# Fitting a minibinder to 7,8-dihydroneopterin aldolase

This site on 7,8-dihydroneopterin aldolase from Deinococci poses a problem of mixed chemistry. A short helix presents a phenylalanine and a valine beside a glutamate, neighboring strands carry a histidine and an arginine, and a loop offers proline rings and backbone groups. A binder must cover the nonpolar surfaces while accommodating the polar groups among them. Every structure and outcome here is a computed prediction, and none comes from a binding measurement.

The target sequence is: MASAGTGRVVLSGLAFHGRHGVYQEESVFGARFVVDAELYYEFADIADELPQAVNYAAVYDLISGIVTGERWQLLEALAGRLARAVLAEQPRLSAVTVRVHKPHAPLPGVFEDVFAELHLTRR

The starting minibinder, 67 residues long, is: SSERVEKALELIKKYFKNPALLARHLSWIQDDELVRKANMEILGISEEELDELIEMLEEYLREVRRR

Co-folded model of the target and the binder:
Amino acid sequence: MASAGTGRVVLSGLAFHGRHGVYQEESVFGARFVVDAELYYEFADIADELPQAVNYAAVYDLISGIVTGERWQLLEALAGRLARAVLAEQPRLSAVTVRVHKPHAPLPGVFEDVFAELHLTRR
Amino acid sequence: SSERVEKALELIKKYFKNPALLARHLSWIQDDELVRKANMEILGISEEELDELIEMLEEYLREVRRR
């Protein structure tokens, strides 16, 4: 099969309430978390049939379950957890990029966002 | 009831020792529906009781930050 272009499907701006962070008040009251997930696979020559595509609805459910149901201290750790889980669930992916945003970080100053980004490739 | 609001007030004051971070959290509850609904569940209070609690905490913050 000829080399096709690698594309991506992006789940952008997935918003959740989660309890991630190092402070006790974060574990009790939580904060807003936003996740972007870029799902890389080859689909330039894809047949127009649902089973040929990566199931991004399943990816959404997986991300939602982790972000709302688990607790991680570090944004880096949460990003890693999400990236590994997505790659494992969707064997067609060649790579995933995950961004975990914490606009409600417990910082006293004025800022727009804090996020961690991880690009993870299948070997 | 006022008992539920008093317990919620005590819980928030127990965990939020930094007034600036408490003020930040209150603004998130007011501006973010996800955070608002979650904190209602965590505190075990209604939306009306949460609005009452926010007013009490805003007053508290004004007193703590006044010079």
């Amino acid at each position: 099969m000829a080399s096709a272009g690698t594309g991506r499907v992006v789940l952008s701006g997935l918003a959740f309430h989660g309890r991630h962070g190092v402070y006790q008040e974060e574990s009790v009251f939580g904060a807003r978390f936003v996740v972007d997930a870029e799902l890389y696979y080859e689909f330039a020559d894809i047949a127009d049939e649902l089973p040929q595509a990566v199931n991004y609805a399943a990816v959404y459910d997986l991300i939602s379950g982790i972000v709302t149901g688990e607790r991680w201290q570090l944004l880096e750790a949460l990003a890693g957890r999400l990236a590994r889980a997505v790659l494992a669930e969707q064997p067609r992916l060649s790579a995933v990029t995950v961004r975990v945003h914490k606009p409600h970080a417990p910082l006293p100053g004025v800022f727009e966002d804090v996020f961690a980004e991880l690009h993870l490739t299948r070997r | 009831s006022s008992e539920r609001v008093e317990k919620a007030l005590e819980l928030i004051k127990k965990y939020f020792k930094n007034p600036a971070l408490l003020a930040r959290h209150l603004s998130w509850i007011q501006d973010d529906e996800l955070v608002r609904k979650a904190n209602m569940e965590i505190l075990g209070i209604s939306e009306e009781e949460l609005d009452e609690l926010i007013e009490m905490l805003e007053e508290y913050l004004r007193e703590v930050r006044r010079r």

At the start, the binder surrounds target F29 with L11, I12 and Y15 from helix 1, F16 from the following loop, and N39, I42 and L43 from helix 3. Helix 2 lies along the target loop from H104 to G109, while binder D32, L34, V35 and A38 face the target's strands. Each round makes one or more substitutions in the binder and compares the result with the reference, the best design so far.

## Helices 1 and 2 against the target's helix and loop

Round 1 tries I12->V + W28->I, and predicted affinity increases. In helix 1, valine keeps the contact with target F29. In helix 2, tryptophan lies against target H104 and A105, whereas isoleucine touches only H104. Binder R24 loses its hydrogen bond to the target G109 backbone, but L34 gains target H17 and R32, and V35 gains target A31. Removing bulk may let helix 3 settle against the strands, though neither substitution can be credited alone. Both are carried forward.

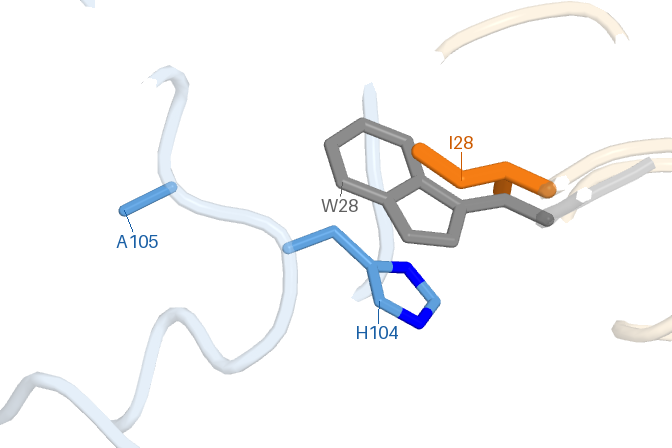
W28->I beside target H104 and A105, with the old side chain in gray, the new one in orange and target residues in blue. Each close-up shows one of several predicted models, with close polar atoms joined by dashes; the discussion ignores those that don't recur across predictions.

Round 2 makes L21->Y in helix 2, and predicted affinity is essentially unchanged. Leucine rests against target P106, while tyrosine only grazes P106 and target E25. The larger ring appears to find no firm partner, and the reference keeps leucine.

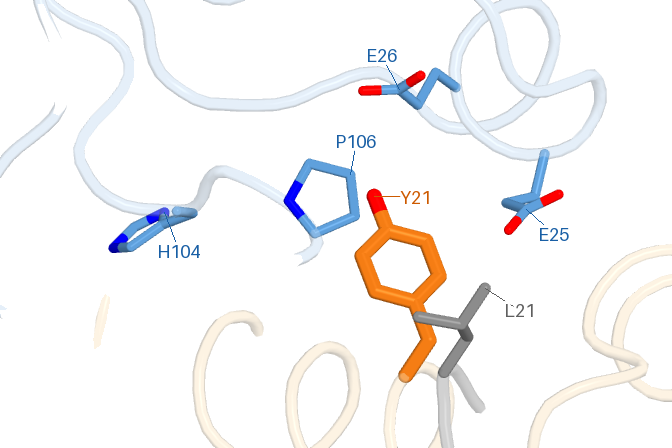
L21->Y with target E25, E26, H104 and P106.

In round 3, Y15->M + V35->Y is computed to be strongly unfavorable. In the reference, Y15 of helix 1 spans target Q24, E25, V28 and F29, and V35 of helix 3 meets target A31 and R32. The variant cannot be placed reliably on the target, so its contacts are unknown. Either losing the broad ring at 15 or crowding the strands at 35 could be responsible. The pair is dropped.

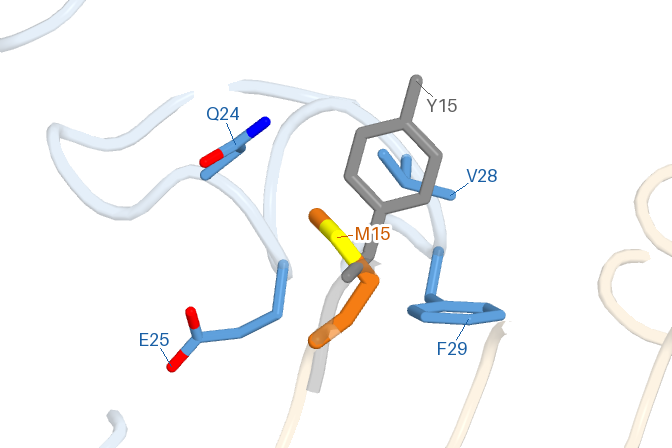
Y15->M with target Q24, E25, V28 and F29.

Round 4 makes L21->H, which is computed to be favorable. Histidine preserves leucine's contact with target P106, adds target Y23 and forms a hydrogen bond to target E25. Nearby, binder H25 reaches target F29, although D32 and L34 give up some packing. A compact polar ring seems to suit this spot between a proline and a carboxylate, supplying a bond that neither leucine nor tyrosine makes in the models. H21 joins the reference.

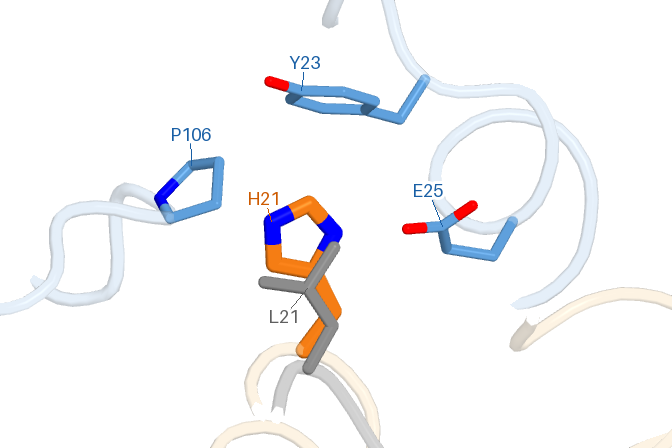
L21->H with target Y23, E25 and P106.

## The middle of helix 2 and its neighbors

Round 5 combines R24->K + H25->F, leaving predicted affinity about the same. Arginine hydrogen-bonds to the backbone of target L107 and lies against target F111; lysine instead bonds to the backbone of target A105 and lies against target H104. Phenylalanine at 25 touches target F29, as histidine does. Packing elsewhere shows both gains and losses, and the reference stands.

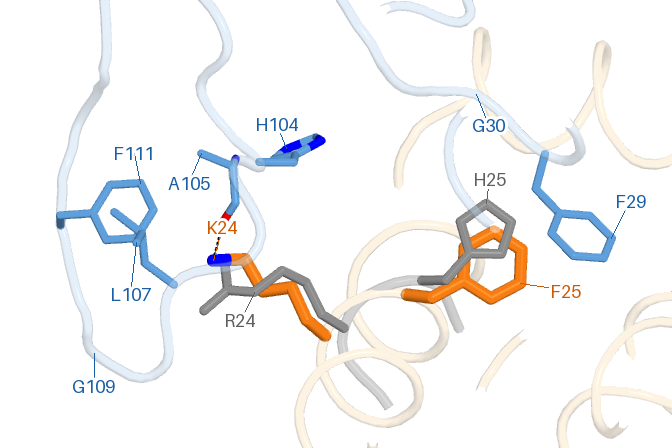
R24->K + H25->F with target residues including F29, H104, A105, L107 and F111.

Round 6 tests R24->K alone, and it is computed to be neutral. The hydrogen bond again moves from target L107 to A105, and the packing from target F111 to H104. This loop apparently offers a long, flexible donor alternative backbone partners of similar value. Arginine stays.

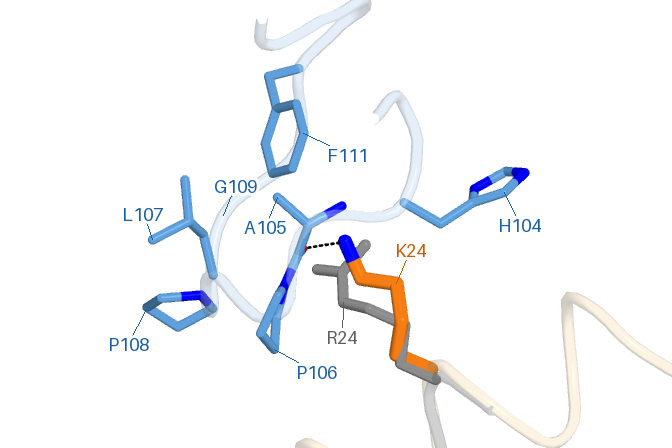
R24->K along the target loop, including H104, A105, L107 and F111.

With H25->F + V35->I in round 7, predicted affinity holds steady. Either ring at 25 meets target F29. Isoleucine at 35 retains target A31 and R32 but loses target H17, which binder L34 picks up. The neighboring aliphatic residues may compensate for each other on the strand surface. Neither substitution is kept.

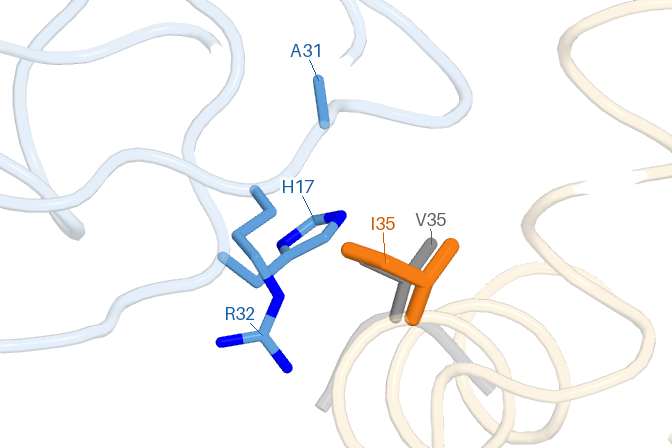
V35->I with target H17, A31 and R32.

## Helix 4

Round 8 makes R65->A, with no appreciable change in predicted affinity. Neither side chain has a lasting contact with the target. Binder L11 gains a contact with target F29 and H25 loses one, shifts that have no evident link to this position. The reference is unchanged.

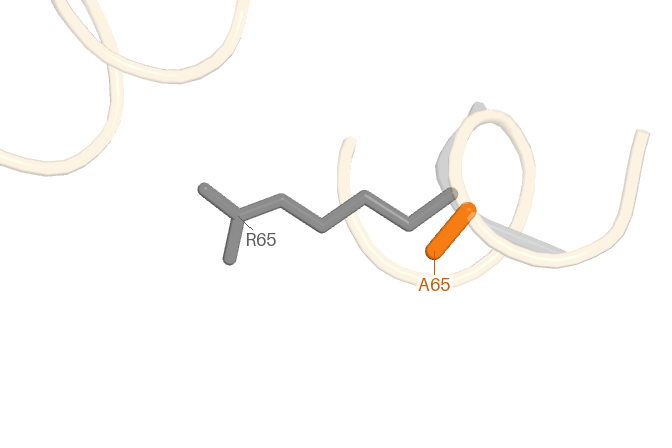
R65->A, with no target residue near enough to draw.

In round 9, V64->A is computed to be neutral. Neither valine nor alanine engages the target steadily, so trimming the side chain presumably takes nothing from the interface. Valine remains.

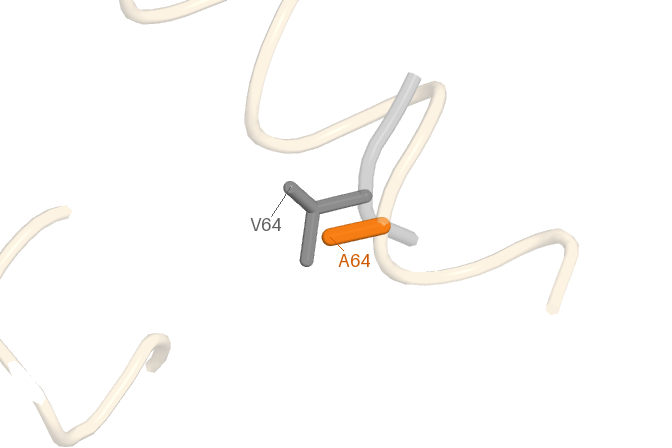
V64->A, with no target residue within drawing range.

## Around target F29, H104 and R32

Round 10 tries L43->Y in helix 3, and predicted affinity decreases sharply. Both residues touch target F29, and the only contact lost is between binder I42 and target V28. That hardly explains so large an effect. The rigid ring or its hydroxyl may fit poorly among the nonpolar side chains here. Leucine is retained.

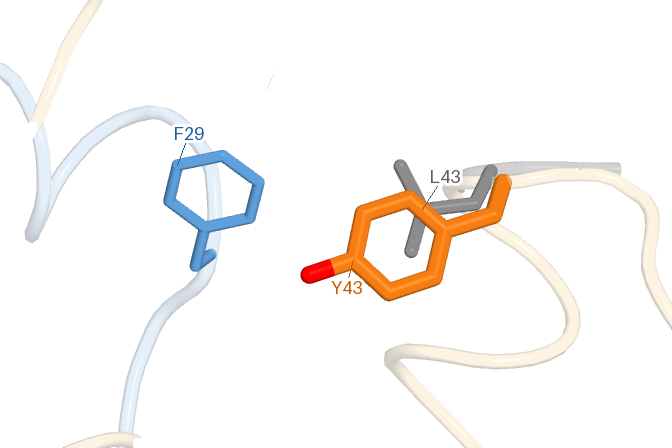
L43->Y beside target F29.

Round 11 makes I28->Y in helix 2, which is computed to be unfavorable. Tyrosine meets target H104 as isoleucine does, but binder V35 loses target H17 and I42 loses target V28. A large residue at 28 may hold helix 3 away from the target, a reading consistent with the replacement of tryptophan in round 1. Isoleucine stays.

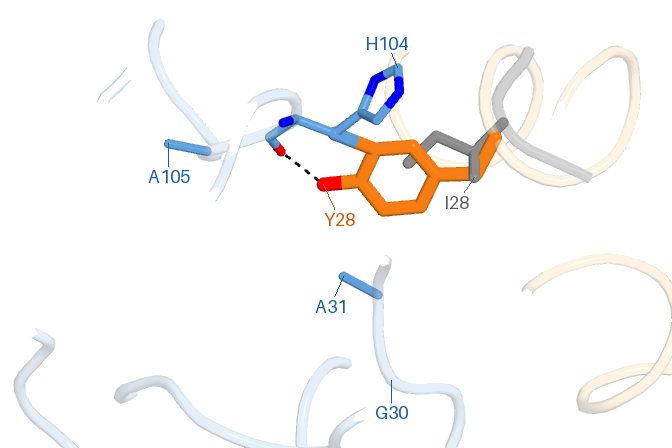
I28->Y with target G30, A31, H104 and A105.

In round 12, V12->I + I28->R brings a large decrease in predicted affinity. Position 12 regains its starting residue and still touches target F29. Arginine at 28 keeps the contact with target H104 and adds a hydrogen bond to its backbone. Meanwhile, binder R24 shifts its packing from target F111 to L107, and V35 loses target H17. Accommodating a long, charged side chain may cost more than the new bond returns, but the effects of the two substitutions are not separated. Both are discarded.

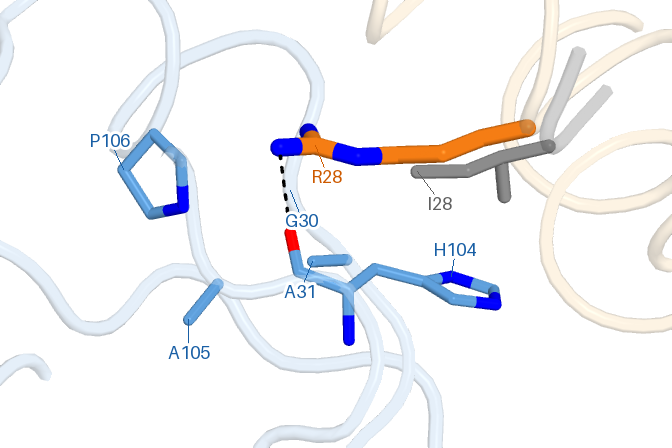
I28->R with target G30, A31, H104, A105 and P106.

Round 13 makes D32->L in the loop before helix 3, and it is computed to be highly unfavorable. Binder D32 forms a salt bridge with target R32. Leucine still touches that arginine and also reaches target H104, but it cannot pair with the charge. The added packing seems a poor exchange for the salt bridge, and the reference keeps aspartate.

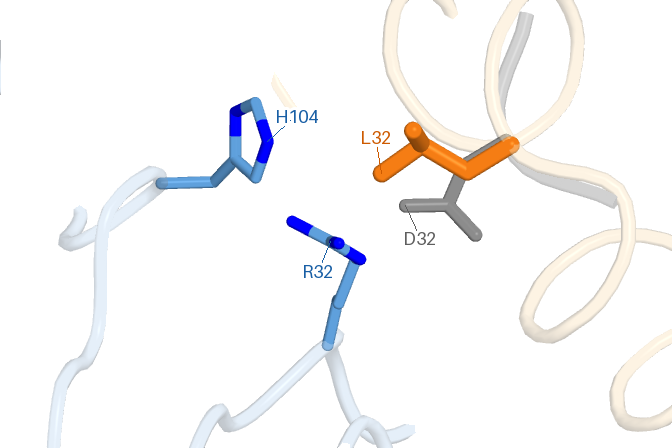
D32->L with target R32 and H104.

## The binder's loops and adjoining helices

With F16->V in round 14, predicted affinity decreases. From the loop after helix 1, phenylalanine reaches target E25 and F29, while valine reaches only F29. Binder Y15, H21 and R24 also lose packing against target E25, P106 and F111, respectively, although D32 and L34 gain contacts. The ring may help position its neighbors as well as covering the target itself. F16 is retained.

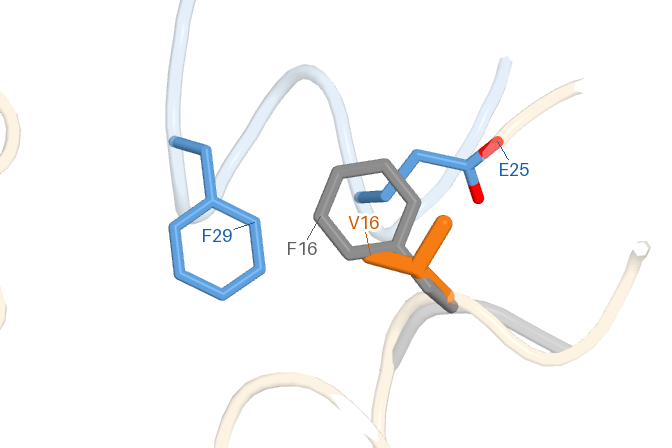
F16->V with target E25 and F29.

Round 15 pairs D32->P + L34->V, and predicted affinity decreases steeply. Proline gives up the salt bridge to target R32 and makes no lasting target contact. In helix 3, position 34 shifts from target A15 and F16 to target F16 and H17. Binder V35 also loses target A31, and N39 its packing against target F29. The missing charge is a likely contributor, given round 13, but proline's rigidity and valine's shorter reach could also matter. Neither is adopted.

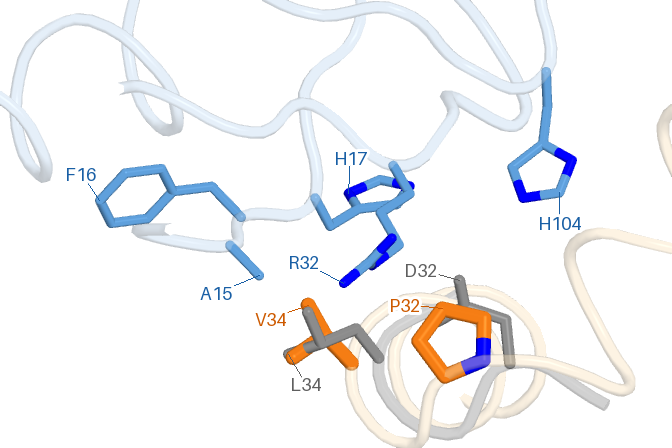
D32->P + L34->V with target A15, F16, H17, R32 and H104.

Round 16 tries S2->A + H25->F, and the computed effect is negligible. Position 2, early in helix 1, has no steady target partner with either residue. At 25, phenylalanine takes over histidine's contact with target F29, amid mixed packing changes elsewhere. It has now accompanied different substitutions with the same neutral result, suggesting that either ring serves. The reference stands.

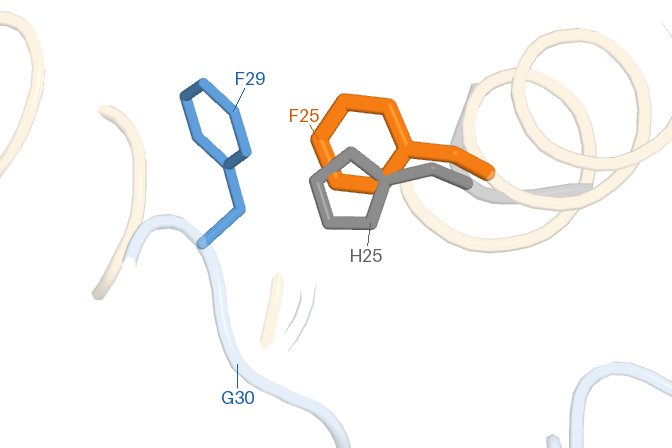
H25->F with target F29 and G30.

## Helix 1, its following loop and the strand contact

Round 17 makes Y15->I, and predicted affinity stays level. Isoleucine covers the same target residues as tyrosine: Q24, E25, V28 and F29. Binder L34 gains some packing, while H25 and I42 lose some. Position 15 thus appears to need neither an aromatic ring nor a hydroxyl. This casts suspicion on V35->Y in round 3, though methionine at 15 is not tested alone. Tyrosine remains.

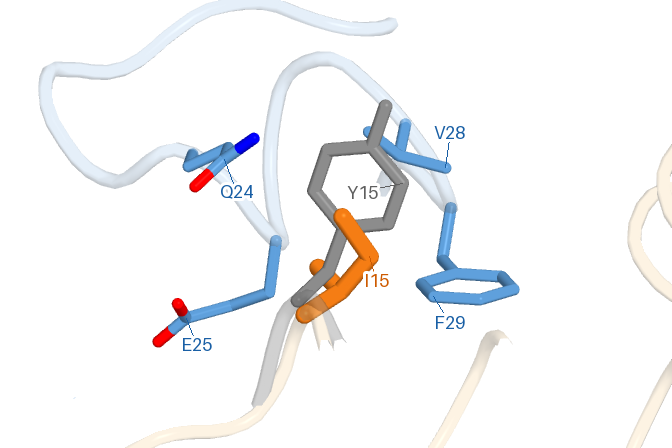
Y15->I with target Q24, E25, V28 and F29.

In round 18, L11->F + L34->E is computed to be strongly unfavorable. Leucine at 11 only brushes target F29, whereas phenylalanine sits against target V28 and F29. At 34, leucine's contacts with target A15 and F16 disappear, and glutamate merely skims target H17. Putting a carboxylate in place of nonpolar packing is a plausible cause, although crowding at 11 cannot be excluded. The pair is dropped.

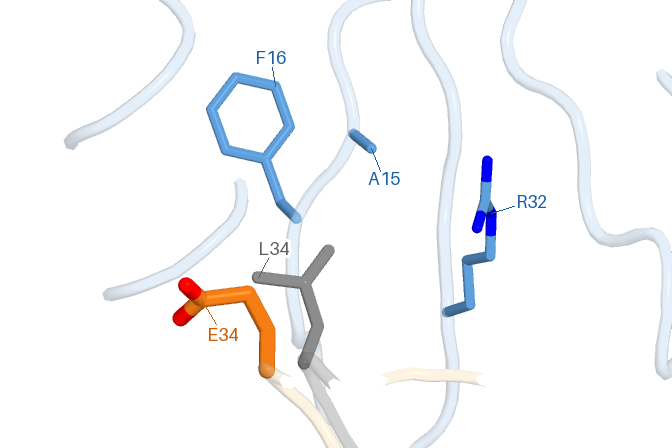
L34->E with target A15, F16 and R32.

Round 19 makes F16->Y, and predicted affinity decreases. Both rings touch target E25 and F29, and the only loss is binder H25's contact with target F29. That contact also disappears in neutral rounds, so it explains little. The added hydroxyl may be costly to remove from water or awkward to fit. Phenylalanine stays.

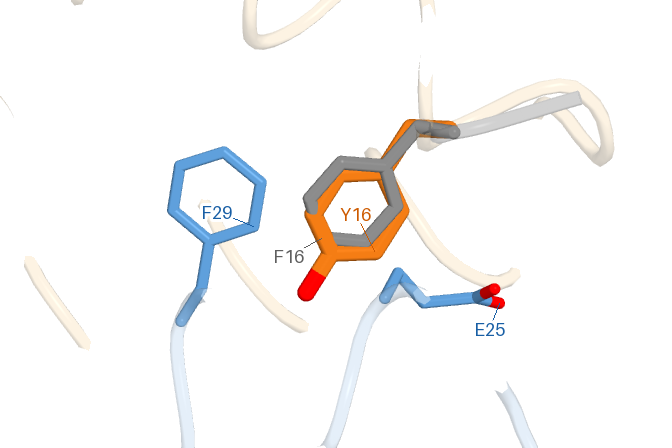
F16->Y with target E25 and F29.

## The interface as a whole

The best design is the reference set in round 4, carrying I12->V + L21->H + W28->I. Its predicted affinity is far higher than that of the starting design, and its interface is modelled with confidence.

Its sequence is: SSERVEKALELVKKYFKNPAHLARHLSIIQDDELVRKANMEILGISEEELDELIEMLEEYLREVRRR

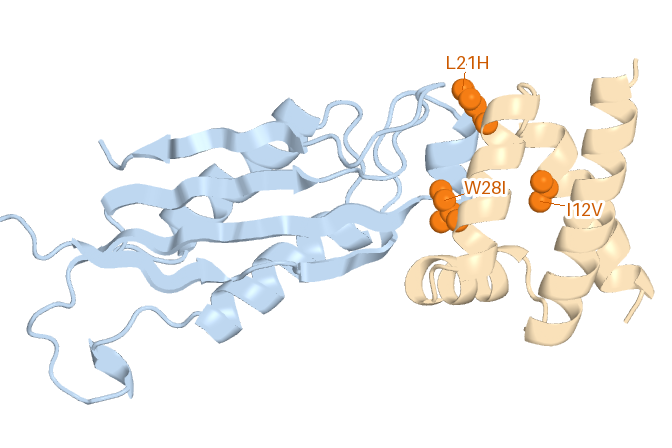
The whole final complex, with the target in pale blue, the binder in pale orange and the side chains that differ from the start as orange spheres.

The predictions favor a largely nonpolar cradle around target F29, built from binder V12, Y15, F16, H25, I42 and L43, with N39 hydrogen-bonding to the F29 backbone. Phenylalanine is preferred to valine or tyrosine at 16, and leucine is strongly preferred to tyrosine at 43. There is more freedom at 15, where isoleucine serves, and at 25, where phenylalanine appears acceptable.

Along the target loop, they favor histidine at binder position 21, linking target Y23, E25 and P106, and a modest aliphatic residue such as isoleucine at 28. Arginine or lysine at 24 can supply the hydrogen bond to the loop's backbone. At the strands, they favor aspartate at 32 opposite target R32, leucine at 34, and valine or isoleucine at 35, though the evidence for 34 and 35 comes only from paired substitutions.

The predictions argue against removing the charge at 32, placing bulky residues at 28 or tyrosine at 16 or 43 and, less certainly, putting an acid at 34 or a large ring at 35. Trimming helix 4 at 64 or 65 offers no computed gain. On this target, an extra contact seems to help only when the side chain also suits the space and polarity around it.